# Fitting a minibinder to a CENP-V/GFA domain

How does a helical binder settle onto a surface that is both greasy and charged? The target, a CENP-V/GFA domain-containing protein from Gammaproteobacteria, presents strands and loops where aromatic rings lie among serines and lysines. Covering the rings releases water, but any polar group buried alongside them needs a new partner.

Target sequence: MHKGSCLCGAVSFRLRTEPKAVSNCHCRMCQKQHGAAFATYASLPKADLEYVSGQEQLTSYYSSEGVVRKFCSICGSNIEWSGSKKFPDWVSIAVASLDTRFDPKSVKDIHLESRACWLQKNEGQVGSDYT

Starting minibinder, 94 residues: QYSLREAVELLREAGFDSEDEFERVEDDLFIYLMASEDDAEAFREGKRYLLAVMREKGADLSEEEAEEIAEYIMNVVLESGAVENFSAEFRALQ

Folding the sequences together gives this model.
Amino acid sequence: MHKGSCLCGAVSFRLRTEPKAVSNCHCRMCQKQHGAAFATYASLPKADLEYVSGQEQLTSYYSSEGVVRKFCSICGSNIEWSGSKKFPDWVSIAVASLDTRFDPKSVKDIHLESRACWLQKNEGQVGSDYT
Amino acid sequence: QYSLREAVELLREAGFDSEDEFERVEDDLFIYLMASEDDAEAFREGKRYLLAVMREKGADLSEEEAEEIAEYIMNVVLESGAVENFSAEFRALQ
């Protein structure tokens, strides 16, 4: 079981199961949404995501057909991504919003064709393994 | 008509022979399906991924055979959404 929250603490949540399918998304939307070189997400069934407080503080942004990105209206922390047509009962959580230790076996980099030019490959530094 | 069992057997023919390998393919394809805006993007990204991992395995397959296998697998996952069951199906076939 994991716990997470936004920066200001108004939004808090629990994960009843270990999230899976961990990715670093380098696409331009993730870069803009997060103000970062990439965003790390992990996925779980929607039923296993429980908001403990502050769910009403979440603002939804509809970034493409069906895709919803939710963030705290007070501090801007990104919390969830959803709206997959193939997996409507699944949600992805911004891993950086977790307050408990999360150590996945592997992380997949996606959309590397959009990788930020200020990132440089370093042997054994950043988890940029390809498979 | 596409079947999960046949997709798993095709991956076995391409050299995938452990539950850990099927779990990794399962998770990676799930990522592409979750992250893609539409089926065309998911198909393209998933196919590219499958071709790369089959090449890395060094399977004795022509480029044409590998492409046919990758396309079959992507049609299975896009039609059924059962990608999270690849490792379980592999285990059941043991």
């Amino acid at each position: 079981m994991h716990k997470g929250s936004c920066l200001c603490g108004a939004v808090s949540f629990r994960l009843r199961t270990e999230p899976k399918a961990v990715s670093n998304c380098h696409c331009r939307m993730c870069q803009k949404q997060h103000g970062a070189a990439f965003a790390t997400y992990a996925s779980l069934p929607k039923a296993d995501l429980e908001y403990v407080s502050g769910q009403e503080q979440l603002t939804s942004y509809y970034s493409s057909e069906g895709v919803v990105r939710k963030f705290c209206s007070i501090c801007g922390s990104n919390i969830e991504w959803s709206g997959s047509k193939k997996f409507p009962d699944w949600v992805s959580i911004a891993v950086a919003s977790l307050d408990t230790r999360f150590d996945p076996k592997s992380v997949k980099d996606i959309h590397l064709e959009s990788r930020a030019c200020w990132l440089q490959k370093n042997e054994g530094q950043v988890g940029s393994d390809y498979t | 008509q596409y079947s999960l069992r046949e997709a798993v057997e095709l991956l076995r023919e391409a050299g995938f022979d452990s539950e850990d390998e099927f779990e990794r393919v399962e998770d990676d394809l799930f990522i592409y399906l979750m992250a893609s805006e539409d089926d065309a993007e998911a198909f393209r990204e998933g196919k590219r991924y499958l071709l790369a991992v089959m090449r890395e395995k060094g399977a004795d397959l022509s480029e044409e055979e590998a492409e046919e296998i990758a396309e079959y697998i992507m049609n299975v996952v896009l039609e059924s959404g059962a990608v999270e069951n690849f490792s379980a199906e592999f285990r059941a076939l043991q």

All structures and binding changes here are computed, not measured. Each design is built on and compared with the current lead, the best design so far.

## Design 1: I31M

Binder I31, in helix 2, rests against target A21, S23, K108 and I110. The I31M complex is predicted to bind less tightly than the current lead.

Methionine reaches the same residues, but binder Y32 loses target K108, and binder R24 brings a like charge near that lysine. The longer side chain may fit awkwardly.

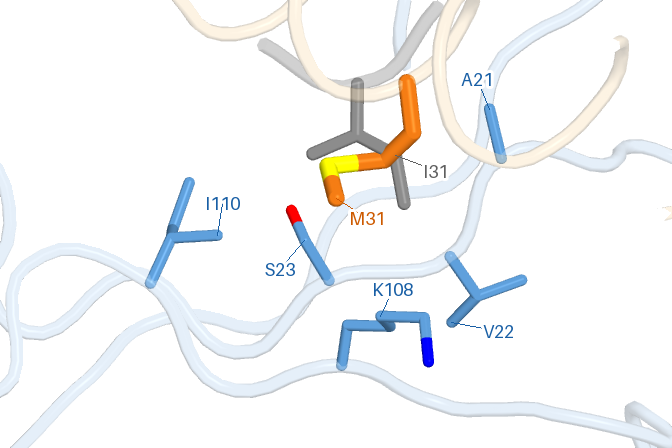
I31M, with the old side chain gray, the new one orange, and target A21, V22, S23, K108 and I110 blue. Throughout, dashed lines are the polar contacts of just the one model drawn; only those that persist from model to model count as bonds in the text.

## Design 2: I31E+R48L

The same isoleucine becomes glutamate, while binder R48, which grazes target E113 from helix 3, becomes leucine. In predicted binding, the advantage goes to the current lead by a wide margin.

No reliable bound structure emerges. Burying a carboxylate at position 31 is a plausible cost, though the edits cannot be separated.

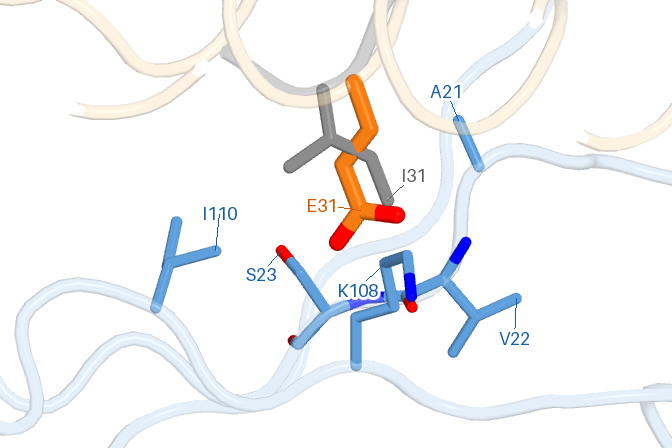
I31E beside target A21, V22, S23, K108 and I110.

## Design 3: R24I

Binder R24, in helix 2, has no lasting contact with the target. The R24I variant should bind more tightly than the current lead, and it takes over.

Isoleucine now leans on target S106. Removing a positive charge near a lysine-rich surface may also help.

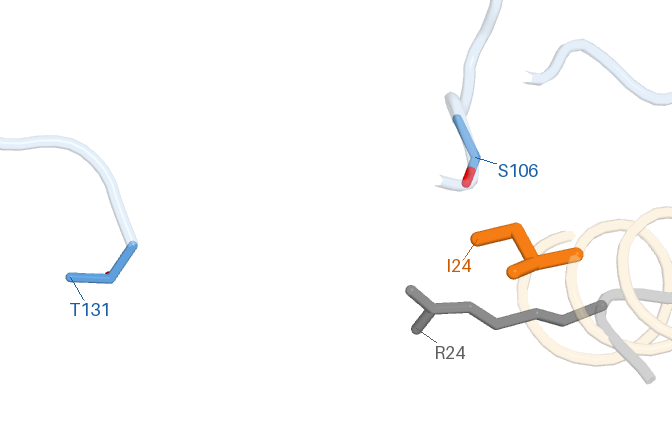
R24I with target S106 and T131.

## Design 4: L33W+A35I

In binder helix 2, L33 lies against target K86 and F87, while A35 only brushes target I110 and H111. For L33W+A35I, the modelled interface binds worse.

W33 keeps the leucine's partners and I35 meets target I110, but binder I31 loses target S23 and I110, and binder M34 loses target W81. Added bulk at either position may displace the helix.

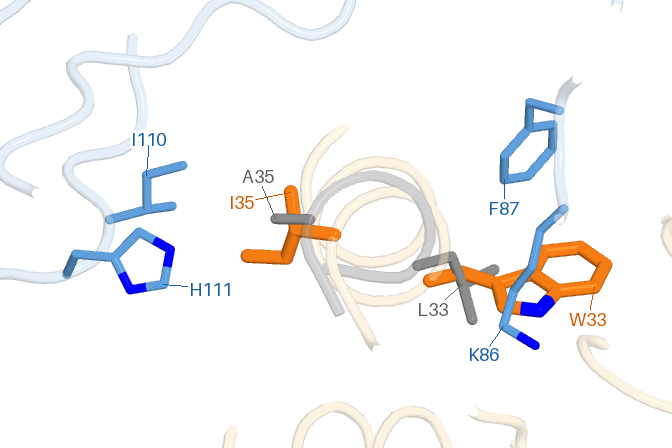
L33W+A35I with target K86, F87, I110 and H111.

## Design 5: F22I

Binder F22, in helix 2, makes no persistent target contact. The F22I complex is predicted to bind about as tightly as the current lead, which stays.

Isoleucine is equally uninvolved, probably explaining the tie. Elsewhere, binder V83 gains target W90, and binder E26 loses its salt bridge to target K20.

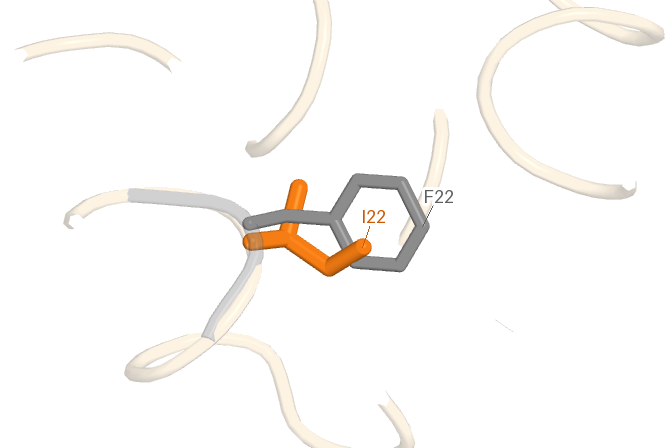
F22I, with no target residue near enough to draw.

## Design 6: Y49F

Binder Y49 reaches from helix 3 to lie against target K108, and Y49F removes its hydroxyl. Between the variant and the current lead, computed binding favors the lead.

Phenylalanine only skims target K108, although that lysine gains a salt bridge from binder D28 and a hydrogen bond from binder Y32. The hydroxyl may help hold the ring against the lysine.

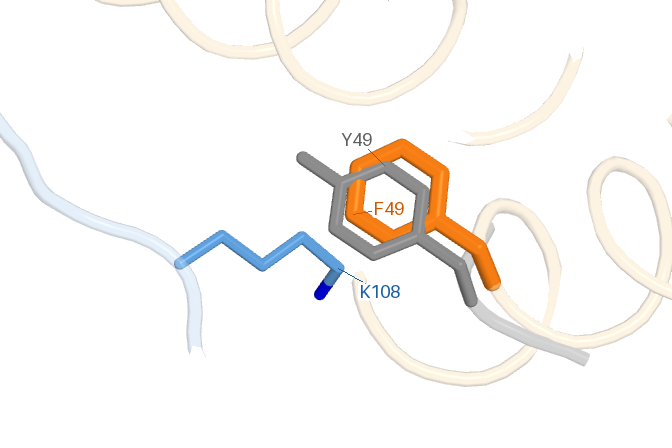
Y49F beside target K108.

## Design 7: F30A+A35L

Binder F30, in helix 2, nestles against target A21, F87 and W90, whereas binder A35 scarcely reaches target I110 and H111. The F30A+A35L variant should bind far less tightly than the current lead.

Its placement on the target is uncertain. Losing the aromatic contact is a likely cause, but the leucine may contribute.

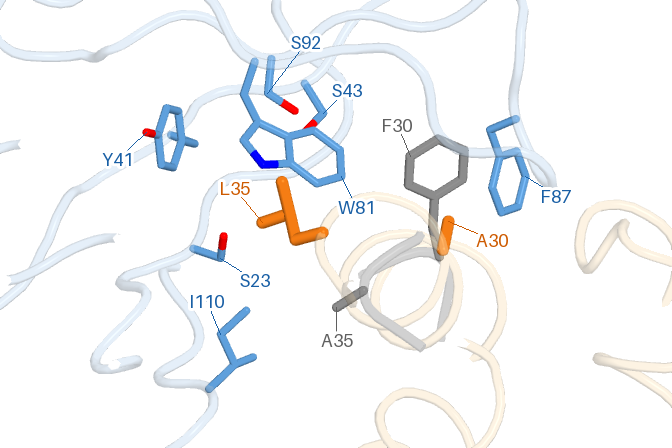
F30A+A35L with target S23, Y41, S43, W81, F87, S92 and I110.

## Design 8: M34K

Binder M34, in helix 2, contacts target W81, S84 and F87. For M34K, the interface is predicted to bind much worse.

No dependable complex is obtained. Lysine resembles methionine in length, but its charge probably pays heavily for leaving water to enter this aromatic patch.

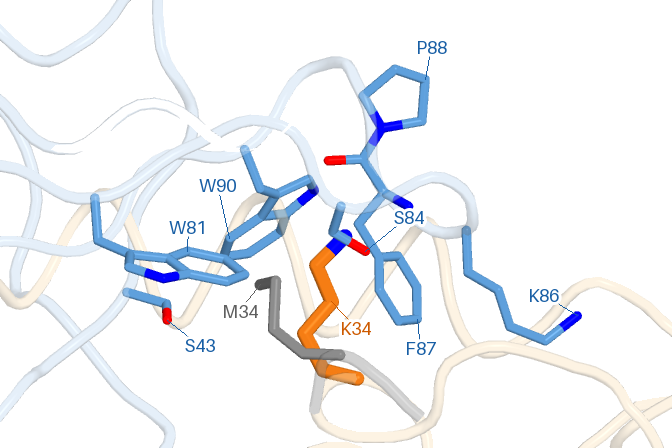
M34K laid onto the earlier design's pose, near target W81, S84, F87 and W90.

## Design 9: F30W

F30W enlarges the binder ring that sits against target A21, F87 and W90. The resulting complex is expected to bind less tightly than the current lead.

Tryptophan keeps the same partners, so the contacts do not explain the loss. The space may simply suit a smaller ring.

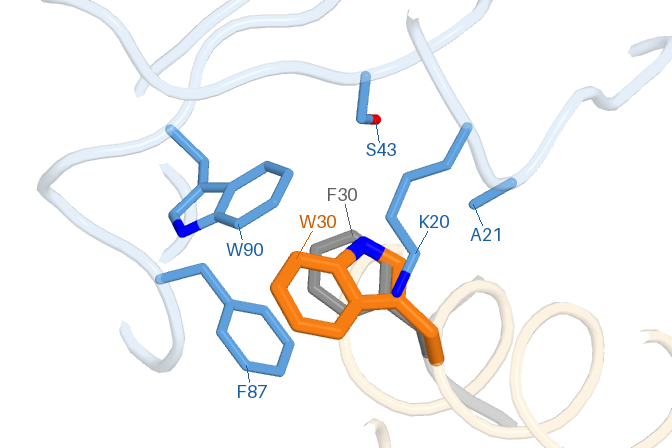
F30W with target K20, A21, S43, F87 and W90.

## Design 10: D28P+D39L

Binder D28, in helix 2, touches target K108, and binder D39, in helix 3, forms a salt bridge with target K86. Against D28P+D39L, the current lead holds a large advantage in predicted binding.

Proline still touches target K108, but L39 loses the salt bridge. Binder Y49 and V83 release target K108 and F87 respectively, despite new contacts from binder E26 and F30. Proline may distort the helix, the lost charge pair may matter, or both.

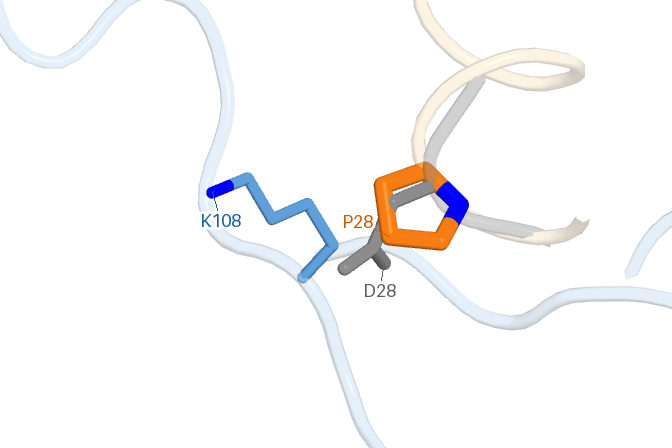
D28P beside target K108.

## Design 11: I31T

I31T puts a smaller, still β-branched side chain where binder isoleucine meets target A21, S23, K108 and I110. The variant should bind more tightly than the current lead, so I31T is carried forward with R24I.

Threonine retains target A21 and K108. Binder D27 now hydrogen-bonds to the backbone of target A21, and binder D28 to target S106, although the salt bridges to target K20 disappear. A compact residue may let the helix seat more favorably, consistent with methionine's poorer showing.

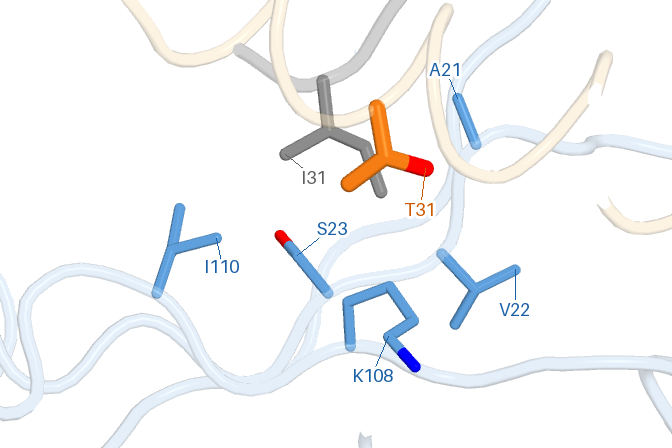
I31T with target A21, V22, S23, K108 and I110.

## Design 12: F30D+D39I

Binder F30 now contacts target K20, A21, F87 and W90, while binder D39 pairs with target K86. For F30D+D39I, the computed interface binds far worse.

The binder cannot be placed with confidence. Putting a charge against aromatic rings and removing a salt bridge could each be costly.

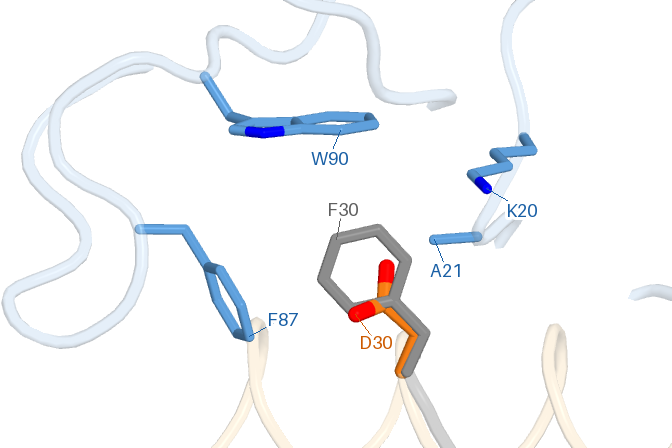
F30D laid onto the earlier design's pose, with target K20, A21, F87 and W90.

## Design 13: A35Y+E84L

Binder A35 now touches target I110, and binder E84, in helix 5, has no stable target partner. The A35Y+E84L complex is predicted to bind more tightly than the current lead, and both edits are kept.

Tyrosine lies against target S23, Y41, W81, S92 and I110, and hydrogen-bonds to target S43, S92 and the A21 backbone. Binder L84 merely grazes target K20 and W90. A hydroxyl-tipped ring plausibly suits this aromatic, serine-lined pocket, but neither edit is tested alone.

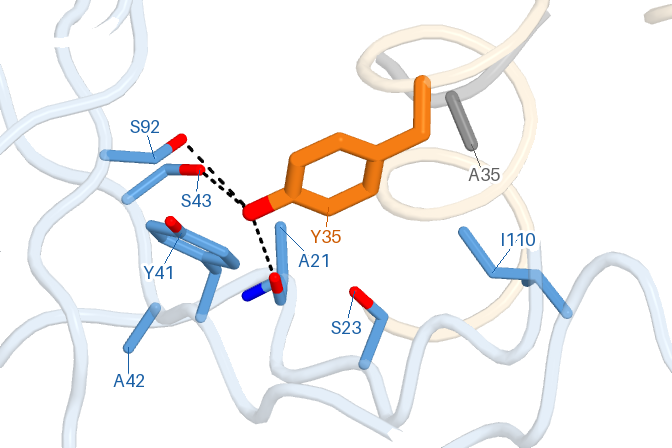
A35Y among target A21, S23, Y41, A42, S43, S92 and I110.

## Design 14: L33E

L33E replaces the binder leucine covering target K86 and F87. In modelled binding, the advantage lies strongly with the current lead.

No trustworthy bound arrangement results. Glutamate could in principle pair with the lysine, but this position probably needs to cover nonpolar atoms of the lysine's stem and the neighboring ring.

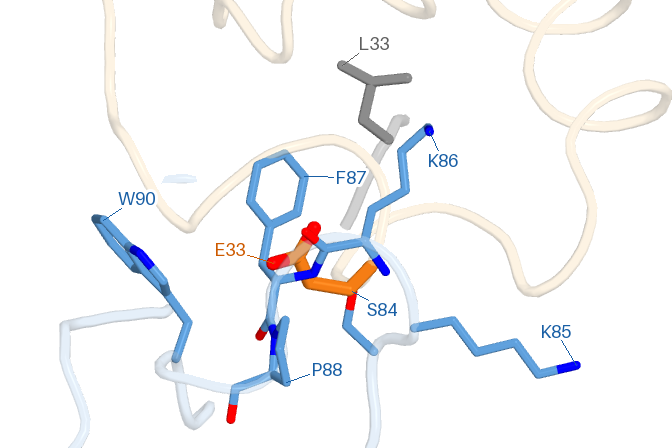
L33E laid onto the earlier design's pose, near target K85, K86, F87 and W90.

## Design 15: F30W

F30W returns, now in a binder carrying T31, Y35 and L84, where F30 touches target K20, A21, F87 and W90. The variant should bind much less tightly than the current lead.

Tryptophan preserves those contacts and binder M34 gains target S43. However, binder Y32 slips off target K108, and binder Y35 loses its hydrogen bond to the target A21 backbone. The larger ring may push its neighbors out of position.

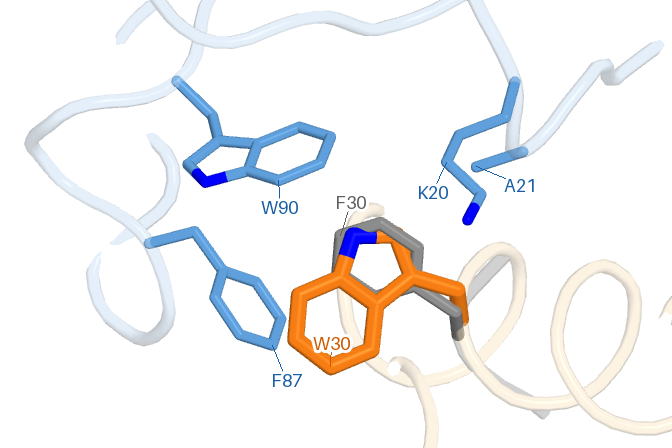
F30W with target K20, A21, F87 and W90.

## Design 16: D20V+V53F

Binder D20, in helix 2, just reaches target K105, while binder V53, in helix 3, has no regular target contact. For D20V+V53F, the interface is predicted to bind about the same, and the current lead stays.

Neither new residue engages the target. Binder D27 regains its salt bridge to target K20 but loses its hydrogen bond to target A21, and binder D28 loses polar contacts with target S106 and K108. Gains and losses may roughly cancel.

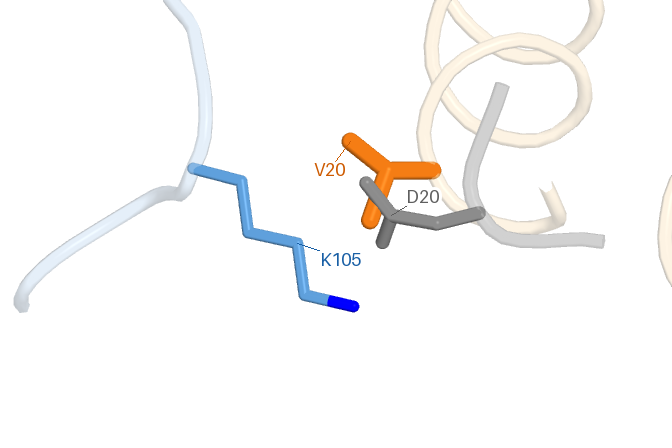
D20V beside target K105.

## The final design: R24I+I31T+A35Y+E84L

Design 13 is the best overall. Its interface is confidently modelled, and its predicted binding is far better than the start's.

Final sequence: QYSLREAVELLREAGFDSEDEFEIVEDDLFTYLMYSEDDAEAFREGKRYLLAVMREKGADLSEEEAEEIAEYIMNVVLESGAVLNFSAEFRALQ

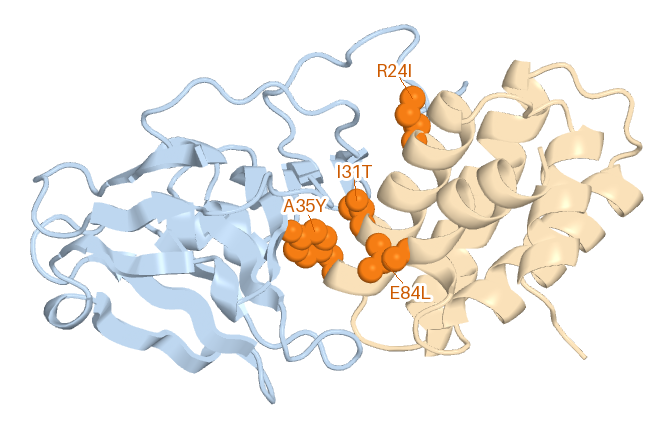
The whole final complex, with the target pale blue, the binder pale orange, and side chains that differ from the start as orange spheres.

## What this target wants from a binder

The predictions favor an interface carried by binder helix 2. Its F30, L33 and M34 supply moderately sized nonpolar side chains around target F87 and W90. At binder position 31, compact threonine outranks isoleucine, which outranks methionine. Tyrosine at 35, tested only alongside E84L, offers both a ring and hydrogen bonds to the target's strands, and isoleucine is preferred to arginine at 24.

Around this core, the favored design meets target K105, K108 and K86 with binder E23, D28 and D39 respectively, and lays binder Y32 and Y49 against target K108.

The predictions disfavor a charge at binder 33 or 34, tryptophan at 30, and loss of the Y49 hydroxyl. Paired edits also warn, less conclusively, against alanine or aspartate at 30, glutamate at 31, tryptophan at 33, leucine or isoleucine at 35, proline at 28, and removing the acid at 39.